# Side-chain swaps in a nanobody against a PemK/MazF toxin

The target is a bacterial PemK/MazF family toxin from a type II toxin-antitoxin system.

Target sequence: MITFNKGDVILIPFPFTDLSATKQRPAVIISSDQFNNNHKDIIVMAITSQVPSQIPEDEYLLSSADMKTSGLPRKSVIKLGKVVTMNQSLIIKKLGKIPNNTVTSILNQFNVSIVRHQPVP

Starting nanobody sequence: QVQLVESGGGLVQAGDSLRLSCAASGRTSNTYIMAWFRQAPGKEREFVAAINWNYGLTYYADSVRGRFTISKDNAKNTVNLRMNSLKSEDTAIYYCAAAVPTGGDSGDYGGVKVYWGQGTQVTVSS

Predicted structure:
Amino acid sequence: MITFNKGDVILIPFPFTDLSATKQRPAVIISSDQFNNNHKDIIVMAITSQVPSQIPEDEYLLSSADMKTSGLPRKSVIKLGKVVTMNQSLIIKKLGKIPNNTVTSILNQFNVSIVRHQPVP
Amino acid sequence: QVQLVESGGGLVQAGDSLRLSCAASGRTSNTYIMAWFRQAPGKEREFVAAINWNYGLTYYADSVRGRFTISKDNAKNTVNLRMNSLKSEDTAIYYCAAAVPTGGDSGDYGGVKVYWGQGTQVTVSS
Repeated sequence: MITFNKGDVILIPFPFTDLSATKQRPAVIISSDQFNNNHKDIIVMAITSQVPSQIPEDEYLLSSADMKTSGLPRKSVIKLGKVVTMNQSLIIKKLGKIPNNTVTSILNQFNVSIVRHQPVP
Repeated sequence: QVQLVESGGGLVQAGDSLRLSCAASGRTSNTYIMAWFRQAPGKEREFVAAINWNYGLTYYADSVRGRFTISKDNAKNTVNLRMNSLKSEDTAIYYCAAAVPTGGDSGDYGGVKVYWGQGTQVTVSS
């Protein structure tokens, strides 16, 4: 049985819908292994190589260490506000994985910056 | 550059089973999903089932879950749809589709091209 895990970097069709027109985009799986095993869907955050000069609070710049195992060809950010639910069968391929501690950091920043919006003191 | 030919449609009675096949030819080596859609008279085309070629993962519309089974034959580049416990509501033209990633270049991962067959009629009489 093939299993996709939290922290996996995958290539997905975008936008996901009726197969009418798509581009391929990388994404990171943020849903837990338990969720992924019990549902047809997974929850992902989009990744882009369009890295801004100033990283906004709703983006996370992947470090050199993160990039090493990710399978991404270029310096990239995770777009914390681009959260997508998608069927696992639509995964084009697995590119790699980011470290578990990085996934924890991403989810903490998502919670602080987007869900709760707690200003920095 | 992918051609798709559906077969196996026909007239059956409610409760019967039917098996559709879709043969893919041309530049098929990069196909990552094959799928079935259907269109009933006066309705929009709707998703039925899909199989991820690389991972073997399957996905079904709720209306067919538990009754229909999608499967693949890698050697023949075919996808099959076994339809059990057919209902009059399953009457439609069934279309095969193939999704093929296109090559990317610098700054882009490429796109996905979708190819469609001509369809095969399934009619379920009560």

The site on the toxin includes strand residues Leu11, Pro13, Thr22 to Gln24, Pro26, Asn87 and Ile92 to Lys94, a short helix from Gln88 to Leu90, and loop residues such as Ile2, Phe4, Leu19, Pro73, Arg74 and Ile91.

Every structure and binding effect here is a model's estimate, and none has been measured. Numbering runs sequentially along each chain, without an antibody scheme. Each trial alters the reference, meaning the best design so far. Residues belong to the nanobody unless marked as the toxin's.

## Trial 1: p.Ala99His and p.Pro101Ala

What happens when CDR3 gains a histidine and loses a proline?

Prediction: The pair is beneficial and becomes the reference. Ala99 has no stable contact, whereas His99 packs against toxin Leu19, as framework Phe47 now does too. Position 101 only grazes toxin Gln24 and Ile92, before and after. Better cover for the hydrophobic Leu19 may explain the gain, but neither swap is tested alone.

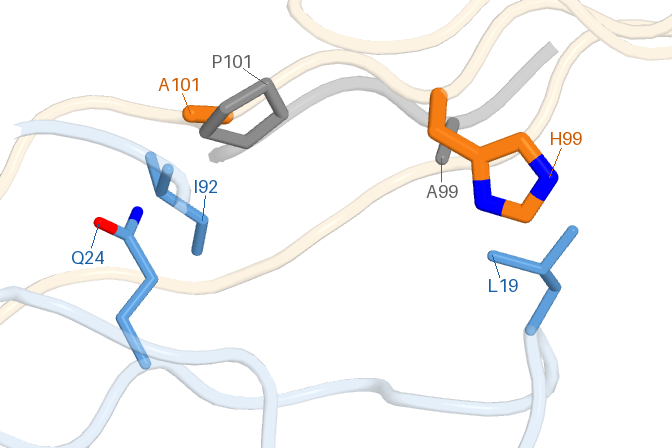
p.Ala99His and p.Pro101Ala near toxin Leu19, Gln24 and Ile92, with old side chains gray, new ones orange and toxin residues blue. Here and below, any dashes link polar atoms that lie close in one sampled model; only those that persist from model to model count as bonds in the text.

## Trial 2: p.Thr102Leu

How does leucine compare with threonine at this CDR3 position?

Prediction: The swap is neutral, and the reference stands. Both residues hydrogen-bond to toxin Gln24 through their backbone, which probably makes the side chain less important. Elsewhere, Leu57 picks up toxin Phe4.

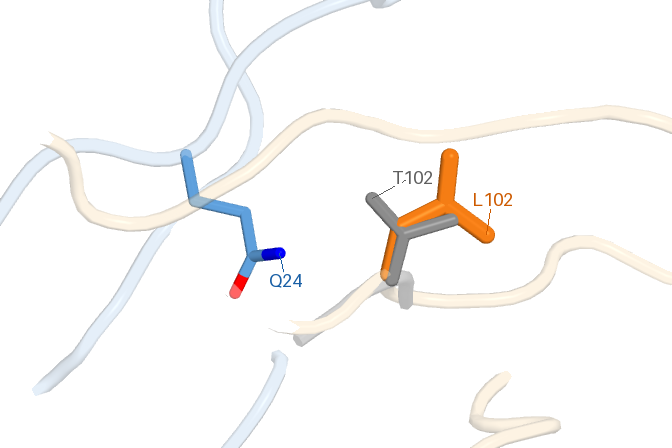
p.Thr102Leu beside toxin Gln24.

## Trial 3: p.Leu57Val and p.Ala101Leu

What follows from a smaller side chain in CDR2 and a larger one in CDR3?

Prediction: The calculation strongly disfavors the pair, which is dropped. In the reference, Leu57 rests on toxin Gln88 and Ser89, and Ala101 skims toxin Gln24 and Ile92. The variant cannot be placed reliably, so lost reach at 57 and crowding at 101 are only guesses.

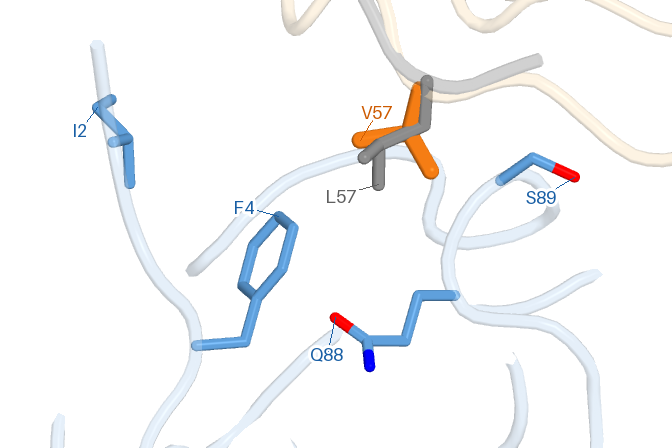
p.Leu57Val with toxin Ile2, Phe4, Gln88 and Ser89.

## Trial 4: p.Asp105Met

Does replacing a CDR3 charge with a hydrophobic chain matter?

Prediction: Predicted affinity is about the same, so Asp105 stays. Neither residue keeps a lasting contact with the toxin, which likely explains the indifference.

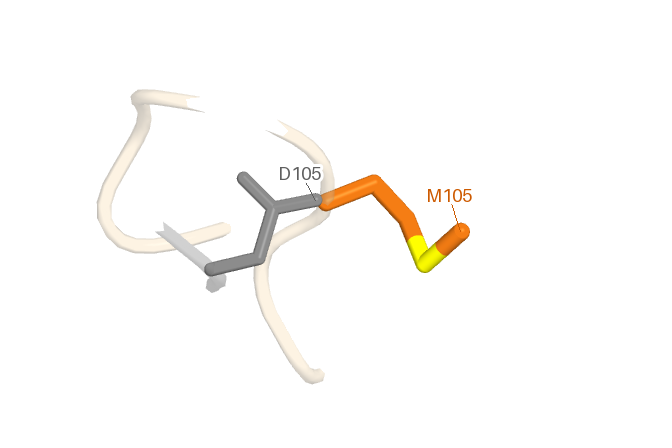
p.Asp105Met, with the old binder laid onto the new pose and no toxin residue close enough to draw.

## Trial 5: p.Gly107Asn

What does an amide side chain do in place of this CDR3 glycine?

Prediction: The effect is neutral, and the swap is not kept. Gly107 just brushes toxin Arg74, and Asn107 finds no steady partner, so little seems to be at stake.

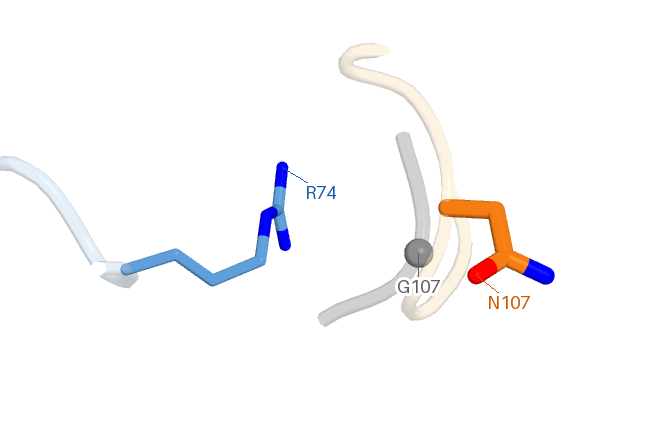
p.Gly107Asn near toxin Arg74.

## Trial 6: p.Leu57Gln and p.Tyr109Asp

How do glutamine in CDR2 and aspartate in CDR3 fare together?

Prediction: They are deleterious and are discarded. Gln57 retains the packing on toxin Gln88 and Ser89 and adds toxin Phe4. Tyr109 lies against toxin Leu11, Gln24, Pro26 and Pro73, with a backbone hydrogen bond to Gln24, and Asp109 holds none of these, although Asp108 now bonds to the backbone of toxin Ser49. Losing the ring from a largely hydrophobic patch is the likelier cause, though it is not isolated.

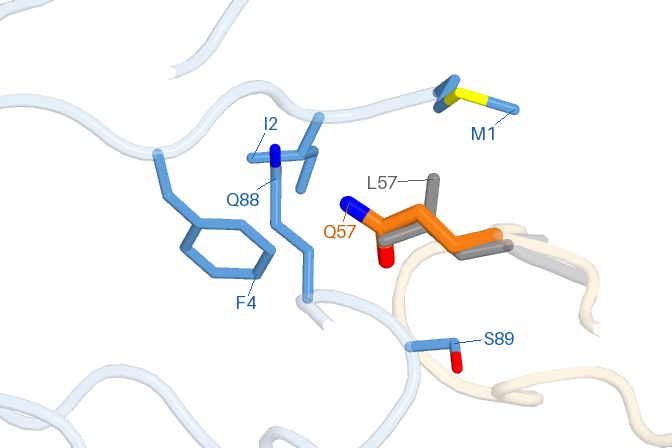
p.Leu57Gln with toxin Ile2, Phe4, Gln88 and Ser89.

## Trial 7: p.Ala35Val and p.Asp105Ala

What comes of enlarging a CDR1 alanine while trimming a CDR3 aspartate?

Prediction: The calculation has no clear preference, and the reference is unchanged. Val35 packs on toxin Leu19, which Ala35 hardly reaches, while position 105 stays out of contact. Leu57 gains toxin Phe4, but Phe37 loses toxin Leu19 and Ile33 loses toxin Leu90. The gains and losses may cancel.

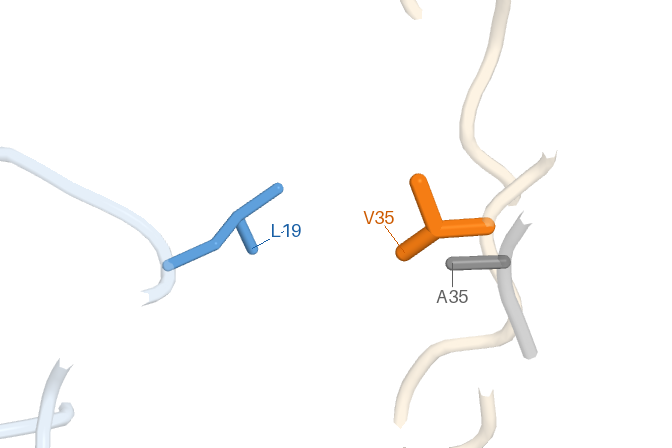
p.Ala35Val beside toxin Leu19.

## Trial 8: p.Tyr59Thr

What happens when this CDR2 ring gives way to a small hydroxyl side chain?

Prediction: The swap is neutral and is not carried forward. Tyr59 leans on toxin Asn87, whereas Thr59 hydrogen-bonds to toxin Ser89. On this polar surface, the trade appears roughly even.

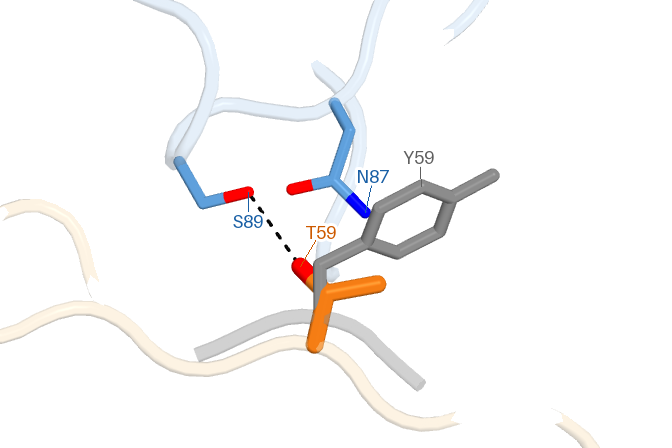
p.Tyr59Thr with toxin Asn87 and Ser89.

## Trial 9: p.Tyr55Lys and p.Gly107Glu

What is the effect of a positive charge in CDR2 and a negative one in CDR3?

Prediction: Predicted affinity is lower, so neither is kept. Tyr55 packs on toxin Ile2, Phe4 and Lys93 and hydrogen-bonds to the backbone of toxin Lys94. Lys55 retains only Ile2 and Phe4. Glu107, like glycine, merely grazes toxin Arg74, and Ile33 gains toxin Leu19. The missing tyrosine contacts are a plausible cause, but the glutamate may contribute.

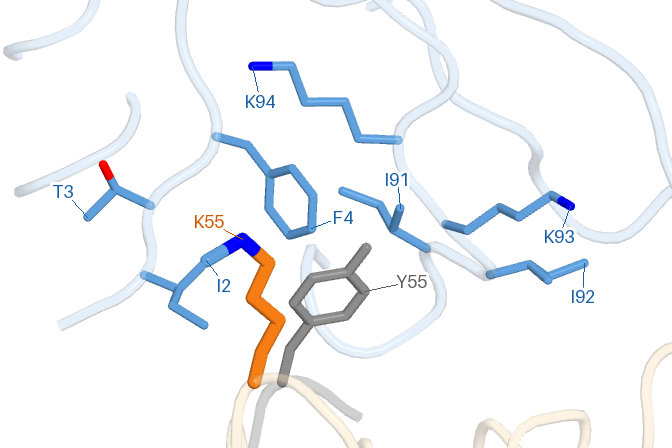
p.Tyr55Lys with toxin Ile2, Phe4, Lys93 and Lys94.

## Trial 10: p.Tyr55Leu and p.Tyr109Asp

How does the design respond when these CDR2 and CDR3 tyrosines both change?

Prediction: The pair is strongly deleterious and is set aside. Leu55 packs on toxin Ile2, Phe4 and Ile91 but loses toxin Lys93 and the bond to Lys94. Asp109 again gives up the tyrosine's patch, only brushing toxin Arg74. New bonds from Asp108 to toxin Arg25 and Ser49, and Ile33 packing on toxin Leu19, do not compensate. With trials 6 and 9, this suggests that both rings matter.

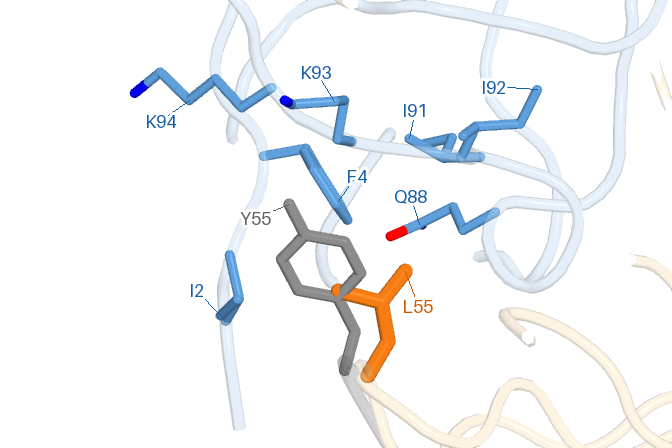
p.Tyr55Leu with toxin Ile2, Phe4, Ile91, Lys93 and Lys94.

## Trial 11: p.Asn52Ile

What does a hydrophobic residue of similar size do at this CDR2 asparagine?

Prediction: This swap alone is heavily disfavored by the calculation, so Asn52 remains. The asparagine packs on toxin Ser89 and hydrogen-bonds to the backbone of toxin Ser89 and Ile91. Isoleucine's side chain cannot form such bonds, which may be why the variant has no dependable pose.

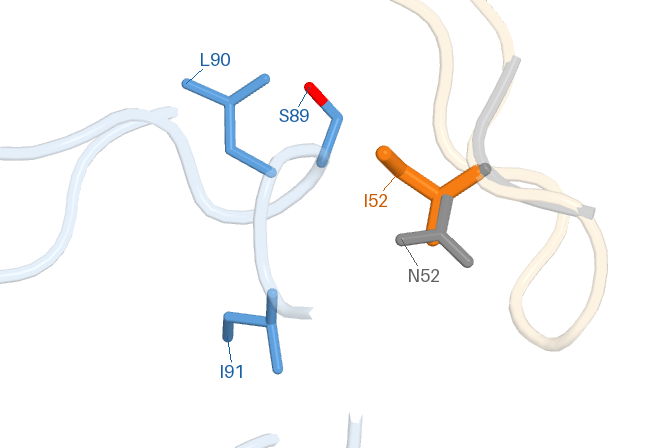
p.Asn52Ile, laid onto the earlier design's pose, with toxin Ser89, Leu90 and Ile91.

## Trial 12: p.Ile33Leu

Does moving a side-chain branch in CDR1 make a difference?

Prediction: Predicted affinity is higher, and this design becomes the reference. Both isomers pack on toxin Leu90. Leu57 gains toxin Phe4, but that also occurs in neutral trials, so the contacts do not explain the improvement. Leucine's shape may simply fit better.

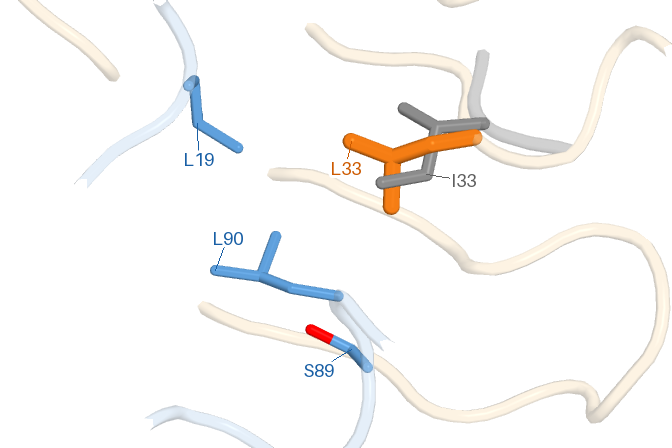
p.Ile33Leu with toxin Leu19, Ser89 and Leu90.

## Trial 13: p.Tyr32Leu and p.Gly110Glu

What results from leucine in CDR1 combined with glutamate in CDR3?

Prediction: Predicted affinity is much lower, and the reference holds. Tyr32 packs on toxin Ile92, and Gly110 pairs backbone to backbone with toxin Gln24. No trustworthy arrangement emerges for the variant. The ring may be needed, or position 110 may lack room for a side chain.

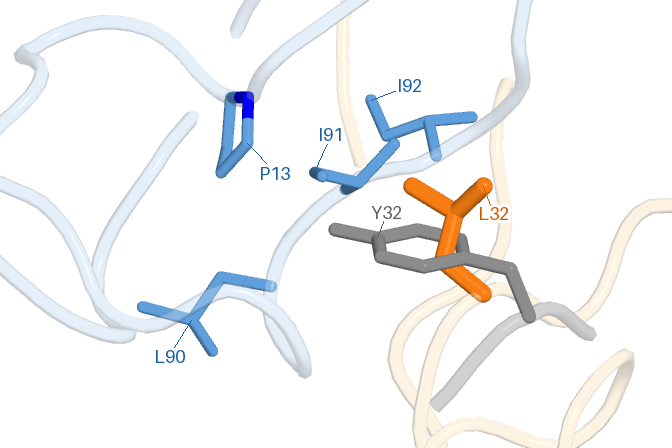
p.Tyr32Leu, laid onto the earlier design's pose, with toxin Pro13, Leu90, Ile91 and Ile92.

## Trial 14: p.His99Val and p.Gly107Asp

How do valine and aspartate perform at these CDR3 positions?

Prediction: The calculation disfavors them, and both are dropped. Val99 lacks histidine's packing on toxin Leu19, and Asp107 loses glycine's faint touch on toxin Arg74. Leu33 also leaves toxin Leu90, and Val112 loses its backbone bond to toxin Thr22. This fits a useful role for His99, although the aspartate could share the blame.

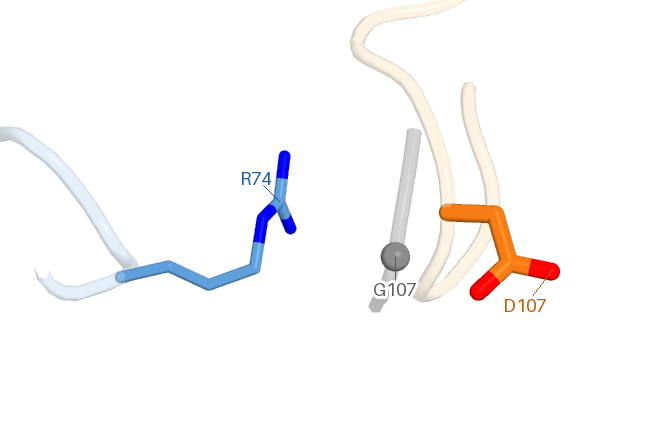
p.Gly107Asp near toxin Arg74.

## Trial 15: p.Leu33Phe

What does an aromatic ring do at this CDR1 position?

Prediction: It is severely deleterious, so Leu33 stays. Phe33 keeps toxin Leu90 and also reaches toxin Leu19 and Ile92. Tyr32 and Thr58 gain bonds to toxin Lys93 and Ser89, respectively, and Tyr59 meets toxin Leu90. However, Asn52 loses its bond and packing with toxin Ser89, and Leu57 leaves toxin Gln88. The bulky ring probably displaces CDR2, at a cost the new contacts cannot repay.

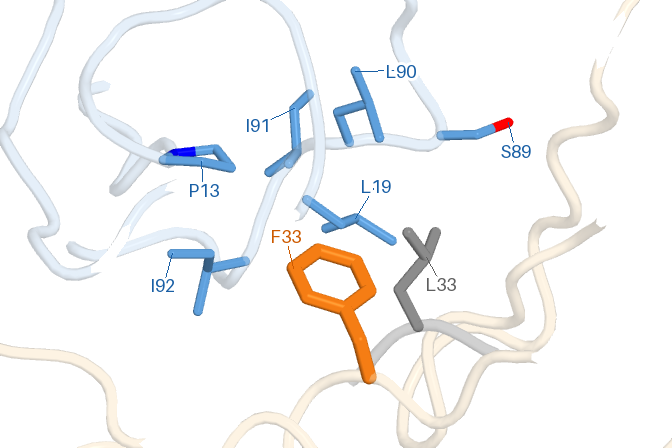
p.Leu33Phe with toxin Leu19, Ser89, Leu90 and Ile92.

## Trial 16: p.Asn52Tyr and p.Tyr59Ala

What happens when CDR2 gains a tyrosine at one position and loses one at another?

Prediction: The pair is strongly disfavored by the calculation and is not kept. The swaps remove the amide that bonds to toxin Ser89 and Ile91 and the ring resting on toxin Asn87, and the resulting pose is too uncertain to read. Trials 8 and 11 make position 52 the main suspect.

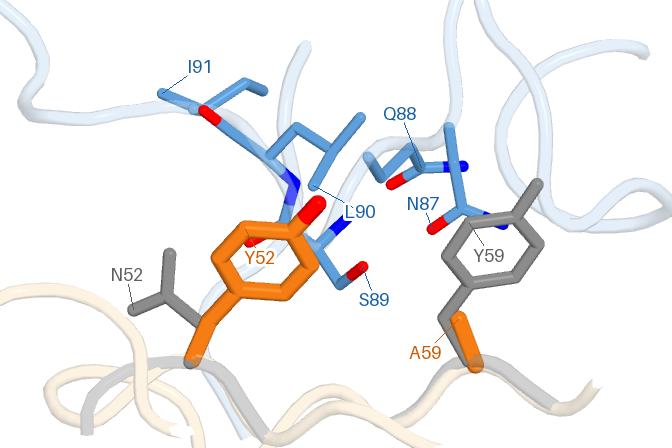
p.Asn52Tyr and p.Tyr59Ala, laid onto the earlier design's pose, with toxin Asn87, Ser89 and Ile91.

## Trial 17: p.Tyr59Gln and p.Val112Ile

How do glutamine in CDR2 and isoleucine in CDR3 work together?

Prediction: The pair is beneficial and becomes the reference. Gln59 preserves the packing on toxin Asn87 and adds a hydrogen bond to toxin Ser89. Ile112 keeps valine's backbone bond to toxin Thr22 and now packs against toxin Pro13, Ala21, Thr22, Lys23, Gln24 and Ile92. Its extra carbon may fill a gap, but either swap could supply the gain.

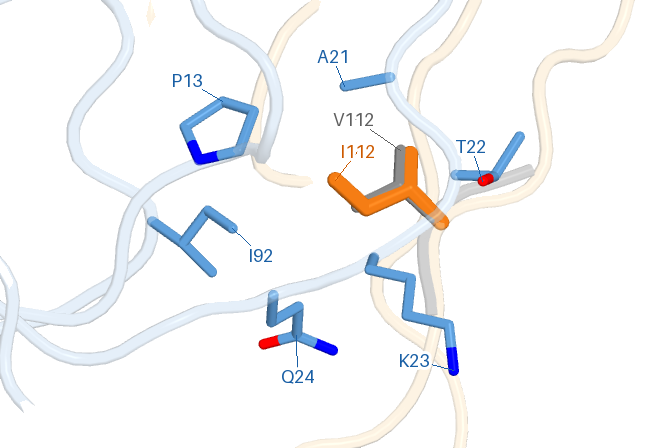
p.Val112Ile with toxin Pro13, Ala21, Thr22, Lys23, Gln24 and Ile92.

## The resulting design

The best design carries p.Ile33Leu, p.Tyr59Gln, p.Ala99His, p.Pro101Ala and p.Val112Ile. The calculation favors it by a wide margin over the start and models its interface with confidence.

Final sequence: QVQLVESGGGLVQAGDSLRLSCAASGRTSNTYLMAWFRQAPGKEREFVAAINWNYGLTQYADSVRGRFTISKDNAKNTVNLRMNSLKSEDTAIYYCAAHVATGGDSGDYGGIKVYWGQGTQVTVSS

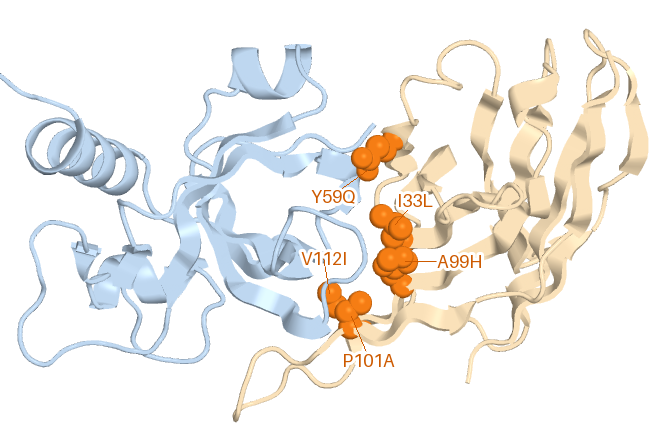
The whole final complex, with the toxin pale blue, the nanobody pale orange and side chains that differ from the start as orange spheres.

## What this target wants from a binder

Around the toxin's short helix, the predictions favor Asn52 for bonding to the backbone and Leu33 against toxin Leu90, where isoleucine does less well and phenylalanine much worse. These positions have the clearest evidence, from single swaps.

Paired swaps suggest keeping aromatic Tyr55 by toxin Ile2, Phe4 and Lys93, and Tyr109 on toxin Leu11, Pro26 and Pro73. They also point to His99 against toxin Leu19, hydrophobic Ile112 beside the toxin strand carrying Thr22 and Gln24, and polar Gln59 between toxin Asn87 and Ser89. Tyr32, Leu57, Ala101 and Gly110 are prudent to retain, though their individual roles are unresolved.

The predictions advise against replacing the amide at 52, adding bulk at 33, putting charges in place of tyrosines 55 and 109, or disturbing CDR3's backbone bonds to toxin Thr22 and Gln24. The swaps tried at 102, 105 and 107 show no predicted benefit.